A minibinder against an SRPBCC family protein

The surface covered by this binder lay mostly along one helix of its target, an SRPBCC family protein from Hyphomicrobiales. The helix offered a tyrosine, a glutamine, an arginine and several aliphatic side chains, and a nearby loop added positive charge.

Target sequence: MEQRETLVAISVPLDGAEQRWRRLYGTPEFIEWLDSALPLLRTTVIGGETEPYDQVDAIFHEYIIGERMQFDRRFKKLARKPDKFVWEFKTLDIRIFGWIPMRDVFICTFGDMKDEIETRRLYGRYIAQTIYVRNTLDLDEPKYVPCAEYDDVLSDA

The binder was a chain of 66 residues with three helices.

Starting sequence: MPESPEERRARLERAKAAFIARFRDEARRRGGSPEEIEELATFIASSPPDGPTEEDAEEFADYVYR

The two are predicted to dock like this:
């Protein structure tokens, strides 16, 4: 059964003046996390005004409409040696792992609470699993952009 | 003679099994918990068999247990 290999497009509602500037996809396992786990999560940030679900909805909207992703605060390449060009979205409570197969396209693989990732030391695990997932997908070569700079992987509207 | 699709799949399944075996050994040596090791082994086992070689398992464990 090849359904595990099918990437699922992630979309958000757009206002009338907005346009889809970037594309966002998830693995089926990531989509299941988005649909089943994320809505149940609650912020652990003292004084936090938004729940993780709303934080993710907002950052996906910002990404899709082409807003500037503040490097190292909203969007980051996870450097490891050897560098395999795994990237993350960052919200107050959430980290979402994935990679960029081509400029302005992001494939999400895993998401989790920042606090859980830090407590259980899961960054390396999610990086390893993301690399593994990428290696199993039958994508056109090259499977990822081998560049570290924002402008190589994203353009702004 | 080109490898048949069935021969290719069998070869890839053997490579995946070798990856999993090597990963278990590397993770145990690095102090990974039995529960975490089995979660990751299950993740790999449920994945398509394409791609990684047995030697890739050491690098995989390096990322996990950094």
């Amino acid at each position: 059964m090849e359904q595990r290999e099918t990437l699922v497009a992630i979309s958000v509602p757009l206002d009338g003046a907005e346009q889809r500037w970037r594309r966002l996809y998830g693995t089926p396992e990531f989509i299941e996390w988005l649909d089943s786990a994320l809505p149940l999560l609650r912020t652990t940030v003292i004084g936090g005004e938004t729940e993780p679900y709303d934080q993710v909805d907002a950052i996906f909207h910002e990404y899709i409409i082409g807003e500037r992703m503040q490097f190292d605060r909203r969007f980051k390449k996870l450097a490891r040696k050897p560098d395999k060009f795994v990237w993350e979205f960052k919200t107050l409570d959430i980290r979402i792992f994935g990679w960029i197969p081509m400029r302005d396209v992001f494939i999400c693989t895993f998401g989790d609470m920042k606090d859980e990732i830090e407590t259980r030391r899961l960054y390396g695990r999610y990086i390893a699993q993301t690399i593994y997932v990428r290696n199993t997908l039958d994508l056109d070569e090259p499977k990822y952009v081998p560049c570290a700079e924002y402008d190589d992987v994203l353009s702004d509207a | 003679m080109p490898e048949s699709p069935e021969e290719r799949r069998a070869r890839l399944e053997r490579a995946k099994a070798a990856f999993i075996a090597r990963f278990r050994d590397e993770a145990r040596r690095r102090g990974g918990s039995p529960e975490e090791i089995e979660e990751l082994a299950t993740f790999i086992a449920s994945s398509p068999p394409d791609g990684p070689t047995e030697e890739d398992a050491e690098e995989f464990a390096d990322y996990v247990y950094r």

Every structure and effect described here came from computational prediction, and none was measured.

In the starting design, Phe19 of binder helix 1, Phe43 and Ile44 of helix 2, Pro52 of the following loop and Phe60 of helix 3 gathered around target Tyr132. Binder Glu39, Leu40 and Val64 met target Arg125, while binder Tyr63 and Arg66 reached the loop at target Arg80. Each variant was built from the best design so far, called the parent, and compared with it.

The first variant changed binder Ile44 to Ala and Arg66 to Asn, and predicted binding dropped sharply. Ile44 had rested against target Tyr132, and Arg66, at the end of the chain, had touched target Arg80 despite their like charges. The variant could not be placed reliably on the target. The loss of hydrophobic bulk may have outweighed any relief of repulsion, but the two effects could not be separated. Neither change was kept.

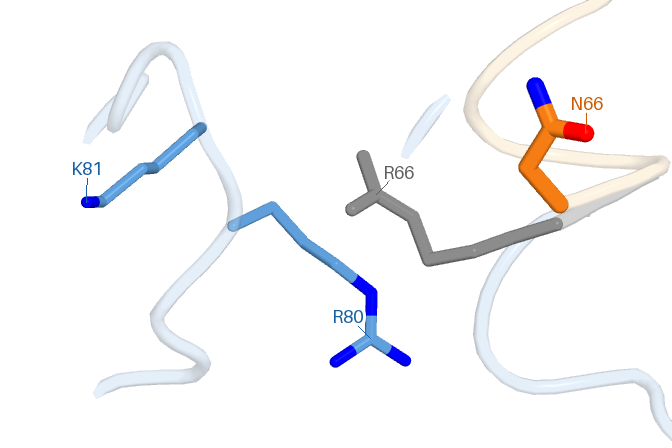
Binder Arg66 to Asn, overlaid on the parent's pose near target Arg80 and Lys81, with the old side chain gray, the new one orange and target residues blue. Each close-up shows one of several predicted models, with close polar atoms joined by dashes; the text goes by what most predictions agree on, which may be fewer bonds.

With Asp56 changed to Gln in helix 3, the design was modelled as a much weaker binder. The aspartate had made no lasting contact, and the glutamine only grazed target Asn135, so the contacts did not explain the loss. Asp56 stayed.

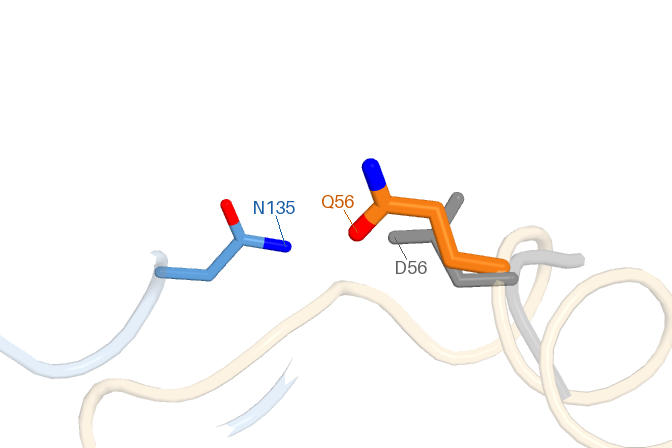
Binder Asp56 to Gln, with target Asn135.

Changing Asp50 to Gln, in the loop after helix 2, made for a better binder in the prediction. Both side chains only brushed target Asn135 and Thr136. Glutamine is longer and uncharged, which may have suited this neutral polar patch, although the contacts showed no clear cause. This variant became the parent.

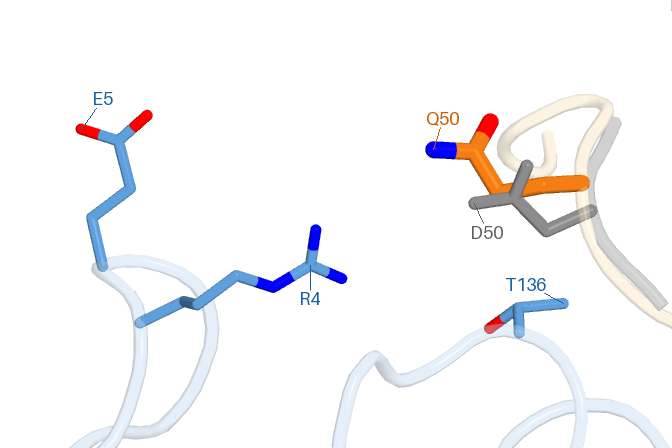
Binder Asp50 to Gln, with target Arg4, Glu5 and Thr136.

Binder Ile44 to Pro was predicted to reduce affinity greatly compared with the parent. Isoleucine had lain against target Tyr132, and with proline no dependable complex emerged. Proline lacks the amide hydrogen that a helix uses for backbone bonding, so it probably disturbed helix 2 as well as the local packing. The change was discarded.

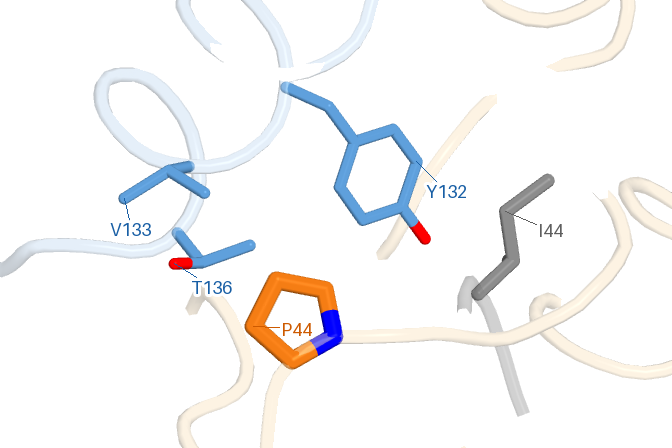
Binder Ile44 to Pro, overlaid on the parent's pose beside target Tyr132, Val133 and Thr136.

The Leu40 to Gln variant of the binder lost much of its computed affinity. From helix 2, leucine had fitted against target Arg125 and Gln129, whereas the variant had no convincing bound position. Both target residues have hydrocarbon stems beneath their polar tips, and leucine likely covered these better than an amide could. The parent kept Leu40.

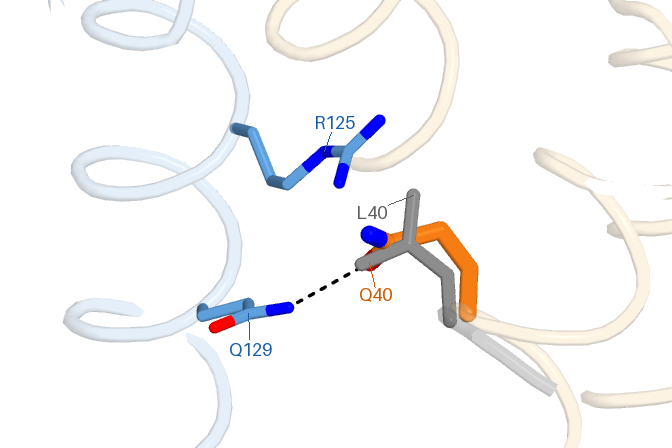
Binder Leu40 to Gln, with target Arg125 and Gln129.

Binder Glu39 to Phe was tried together with Leu40 to Gly, and modelled binding fell steeply. In the parent, Glu39 formed salt bridges with target Arg120 and Arg125, next to the packing of Leu40 against target Arg125 and Gln129. The variant's placement was uncertain. Phenylalanine cannot form a salt bridge, and glycine removes a side chain and loosens a helix, so either could have contributed. Both were dropped.

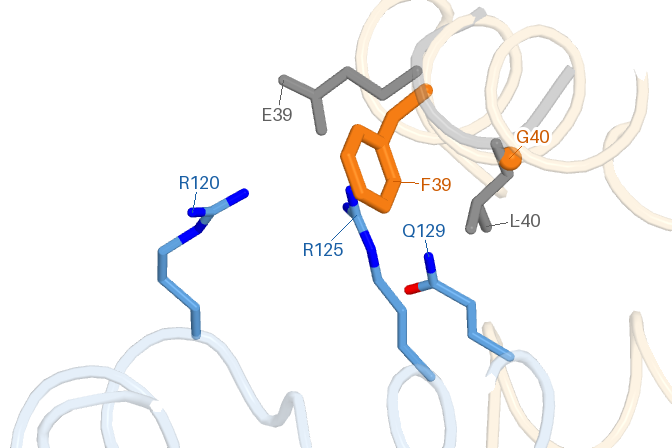
Binder Glu39 to Phe and Leu40 to Gly, overlaid on the parent's pose by target Arg120, Arg125 and Gln129.

As a variant of the parent, Phe43 to Tyr was a weaker predicted binder. This helix 2 phenylalanine had nestled among target Phe110, Gln129, Tyr132 and Val133. Tyrosine kept only Phe110 of these and added a hydrogen bond to target Glu29. Elsewhere, binder Ser47 gained a hydrogen bond to target Tyr132 and binder Tyr63 met target Pro82, while binder Arg66 left target Arg80. Accommodating the hydroxyl apparently cost more packing than the new contacts repaid, and Phe43 stayed.

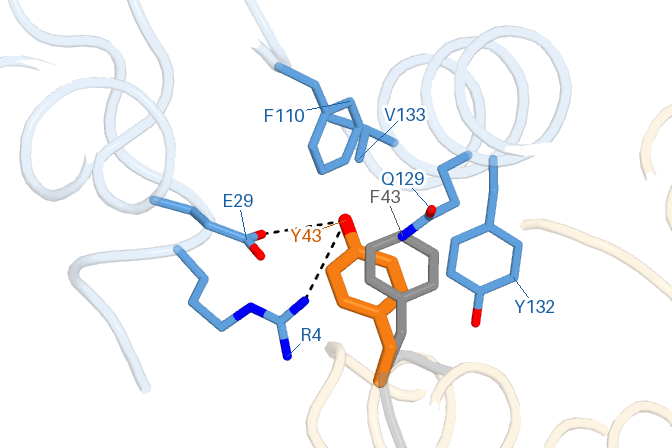
Binder Phe43 to Tyr, among target Glu29, Phe110, Gln129, Tyr132 and Val133.

Phe19 to Asn with Phe60 to Tyr made for a far worse binder, as modelled. From helices 1 and 3, both rings had touched target Tyr132, and Phe60 had also covered target Ala128 and Gln129. No trustworthy arrangement was found for the variant. Added polarity may have disrupted this aromatic cluster, though neither change was tested alone. The parent was retained.

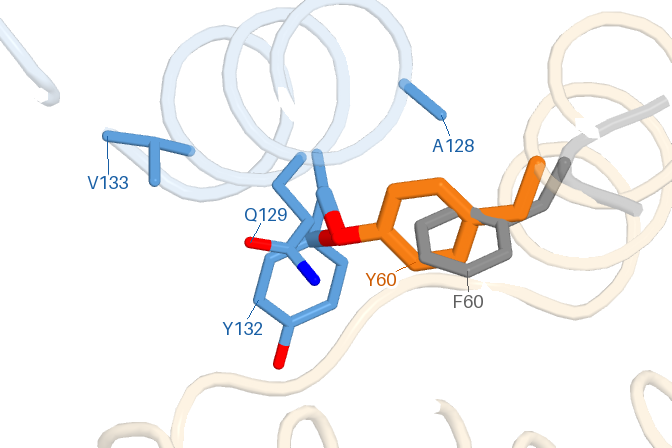
Binder Phe60 to Tyr, with target Ala128, Gln129, Tyr132 and Val133.

Binder Lys16 to Leu with Pro52 to Leu was predicted to weaken affinity severely. Lys16, in helix 1, had just reached target Tyr132, and the loop residue Pro52 had leaned on target Tyr132 and Asn135. The new complex was too uncertain to interpret. A lost charge or an altered loop shape could have been responsible, and neither change was carried forward.

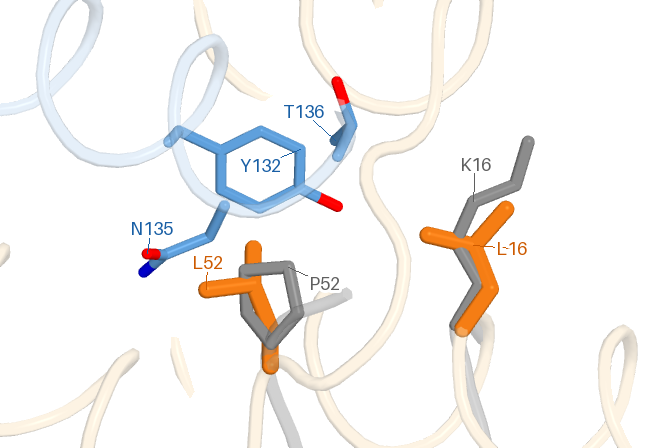
Binder Lys16 to Leu and Pro52 to Leu, overlaid on the parent's pose near target Tyr132, Asn135 and Thr136.

The variant combining binder Ile44 to Asn and Tyr63 to Ser lost a great deal of predicted affinity. Ile44 had contacted target Tyr132. Tyr63, in helix 3, had spread across target Arg80, Ile127, Ala128 and Ile131 and hydrogen bonded to the backbone of target Pro82. With small polar residues at both sites, the binder found no clear seat, plausibly because two helices gave up packing at once. The pair was set aside.

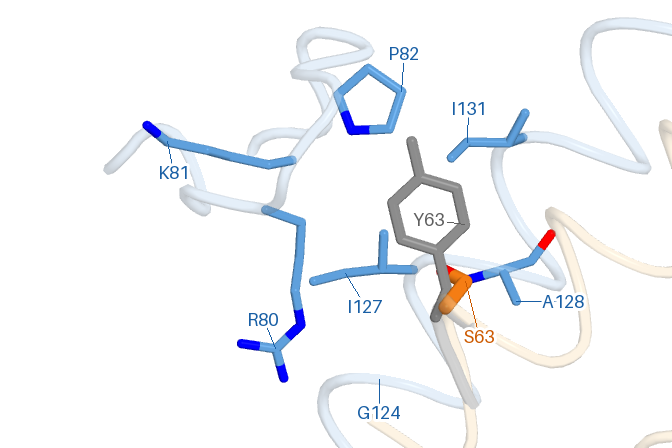
Binder Tyr63 to Ser, overlaid on the parent's pose with target Arg80, Pro82, Ile127, Ala128 and Ile131.

Binder Glu39 to Asn was tried alone, and computed binding dropped heavily. The salt bridges from helix 2 to target Arg120 and Arg125 gave way to simple contact with Arg125, and the binder shifted. Its Leu40 traded target Arg125 for Ala128, its Pro52 traded target Asn135 for Thr136, and its Phe60 lost target Gln129. This suggested that the charge and reach of glutamate helped hold the binder in register. Glu39 stayed.

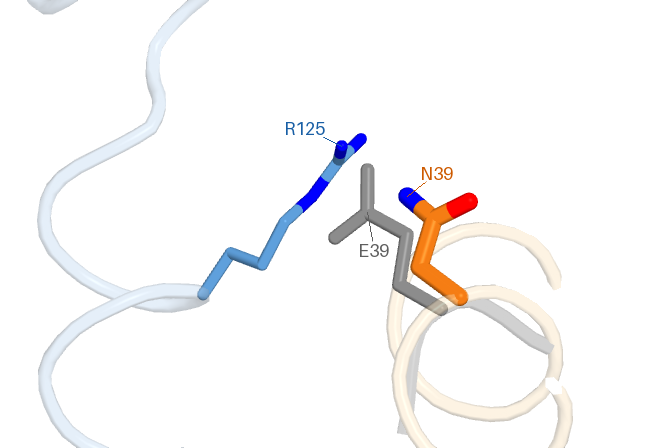
Binder Glu39 to Asn beside target Arg125, with the parent overlaid on the variant's pose.

With Phe43 changed to Lys, the design was expected to be a much weaker binder. The ring that had sat among target Phe110, Gln129, Tyr132 and Val133 was gone, and no reliable binding mode remained. A flexible, charged side chain was probably a poor match for this largely nonpolar site. The change was rejected.

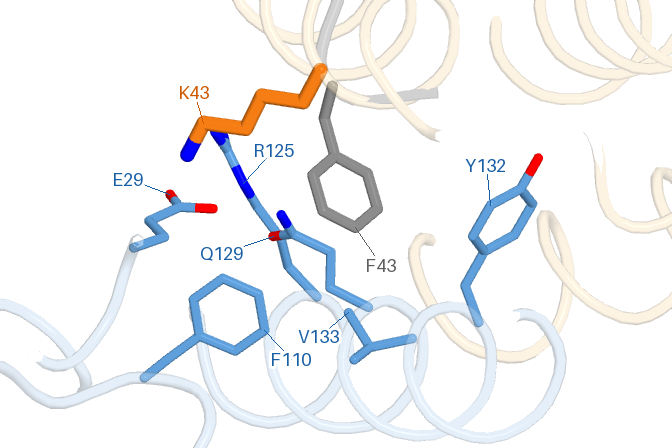
Binder Phe43 to Lys, overlaid on the parent's pose among target Glu29, Phe110, Gln129, Tyr132 and Val133.

Phe60 to Gln with Tyr63 to Phe, both in helix 3, made for a far poorer predicted binder. The first removed a ring from target Ala128, Gln129 and Tyr132. The second removed the hydroxyl that had presumably bonded to the backbone of target Pro82. The variant could not be positioned with confidence, and the share owed to each change was unknown. The parent stood.

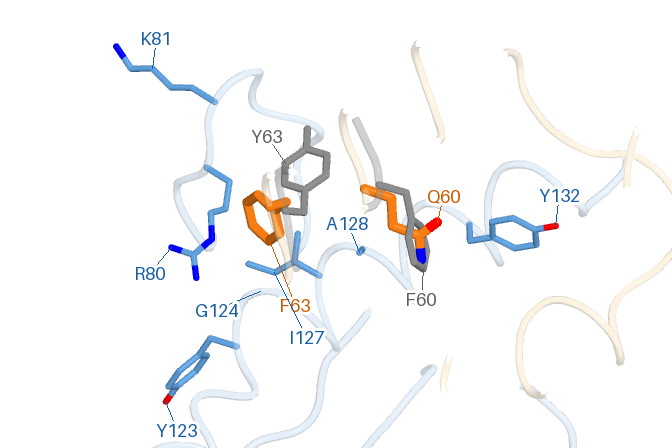
Binder Phe60 to Gln and Tyr63 to Phe, overlaid on the parent's pose with target Arg80, Ile127, Ala128 and Tyr132.

Binder Ala57 to Gly, in helix 3, was predicted to enhance affinity over the parent. Neither residue held a steady contact with the target, but the interface adjusted elsewhere. Binder Glu36 gained a salt bridge with target Arg125, and binder Gln50 settled against target Tyr132. Meanwhile binder Glu39 lost its bridge to target Arg120, and binder Pro52 left target Tyr132 and Asn135. The benefit seemed indirect, perhaps because glycine let the binder's helices and loop resettle. This variant became the parent.

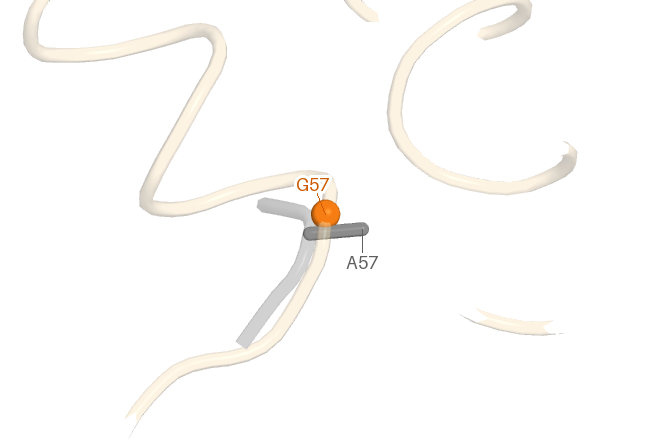
Binder Ala57 to Gly, with no target residue near enough to be drawn.

The Glu54 to Tyr variant of the binder suffered a large loss of modelled affinity. This helix 3 glutamate had no regular partner on the target. Tyrosine reached target Ala128, Ile131 and Tyr132 and hydrogen bonded to the Ala128 backbone, while binder Tyr63 lost contact with target Arg80. The added contacts did not account for the result, although the ring may have crowded an already occupied surface. Glu54 stayed.

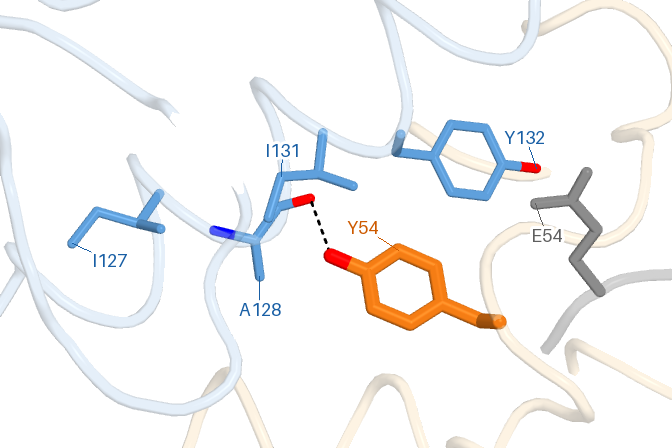
Binder Glu54 to Tyr near target Ile127, Ala128, Ile131 and Tyr132, with the parent overlaid on the variant's pose.

Binder Pro52 to Val was tried with Tyr63 to Glu, and predicted binding rose. In the loop, Pro52 no longer had a steady contact, and valine only skimmed target Tyr132. In helix 3, Glu63 gave up the tyrosine's contacts with target Pro82, Lys84 and Ile131, including the backbone hydrogen bond. It lay against target Arg80, Ile127 and Ala128 and formed a salt bridge with Arg80.

Elsewhere, binder Gln50 gained a hydrogen bond to the backbone of target Tyr132, and binder Arg66 met target Arg80 and bonded to the backbone of target Lys81. Hydrogen bonds from binder Gln50 and Gly51 to target Asn135 were lost, as was a salt bridge from binder Glu55 to target Lys84. An acid facing the basic loop was a plausible source of the gain, but neither change was isolated. Both were kept.

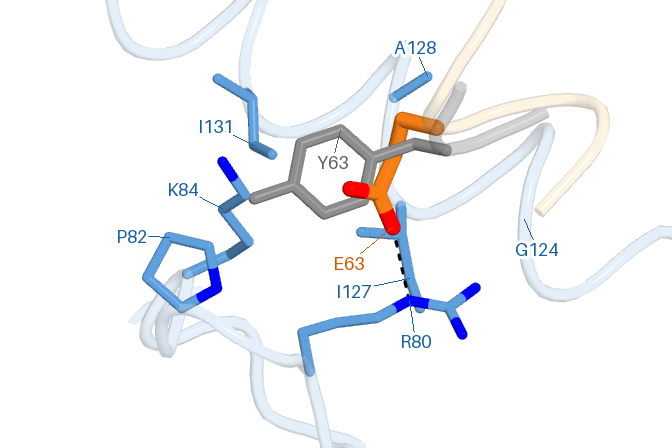
Binder Tyr63 to Glu, with target Arg80, Pro82, Lys84, Ile127, Ala128 and Ile131.

The best design overall therefore carried Asp50 to Gln, Pro52 to Val, Ala57 to Gly and Tyr63 to Glu. It was predicted to bind far better than the starting design, and its interface was modelled with confidence.

Final sequence: MPESPEERRARLERAKAAFIARFRDEARRRGGSPEEIEELATFIASSPPQGVTEEDGEEFADEVYR

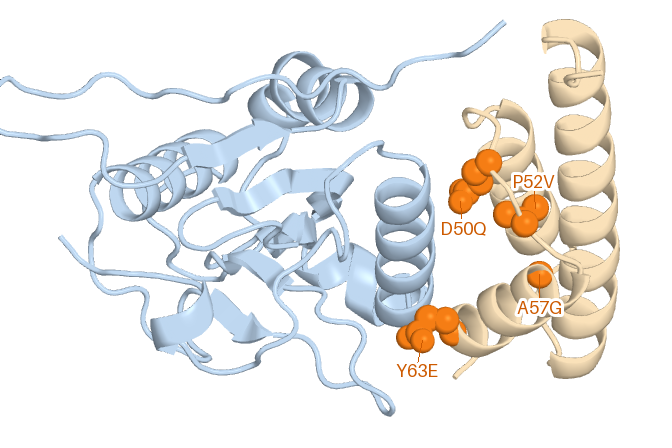
The whole final complex, with the target pale blue, the binder pale orange and the side chains that differ from the start as orange spheres.

The predictions favored a hydrophobic center around target Tyr132, supplied by binder Phe19, Phe43, Ile44 and Phe60, with Leu40 and Val64 against target Arg125. Single changes supported phenylalanine over tyrosine or lysine at binder position 43, leucine over glutamine at 40, and isoleucine over proline at 44. The case for Phe19 and Phe60 rested on their contacts and on paired changes.

Around that center, the predictions favored acids facing the target's arginines. In the final complex, binder Glu36 paired with target Arg125, binder Glu39 with target Arg120 and Arg125, and binder Glu63 with target Arg80. They also preferred glutamine at binder position 50, near target Tyr132, Asn135 and Thr136, and glycine at 57. They argued against making the center smaller or more polar, putting proline in helix 2, or removing the charge of Glu39. Even binder Glu54 and Asp56, which had no steady target contact, were better left alone than changed to tyrosine and glutamine, respectively.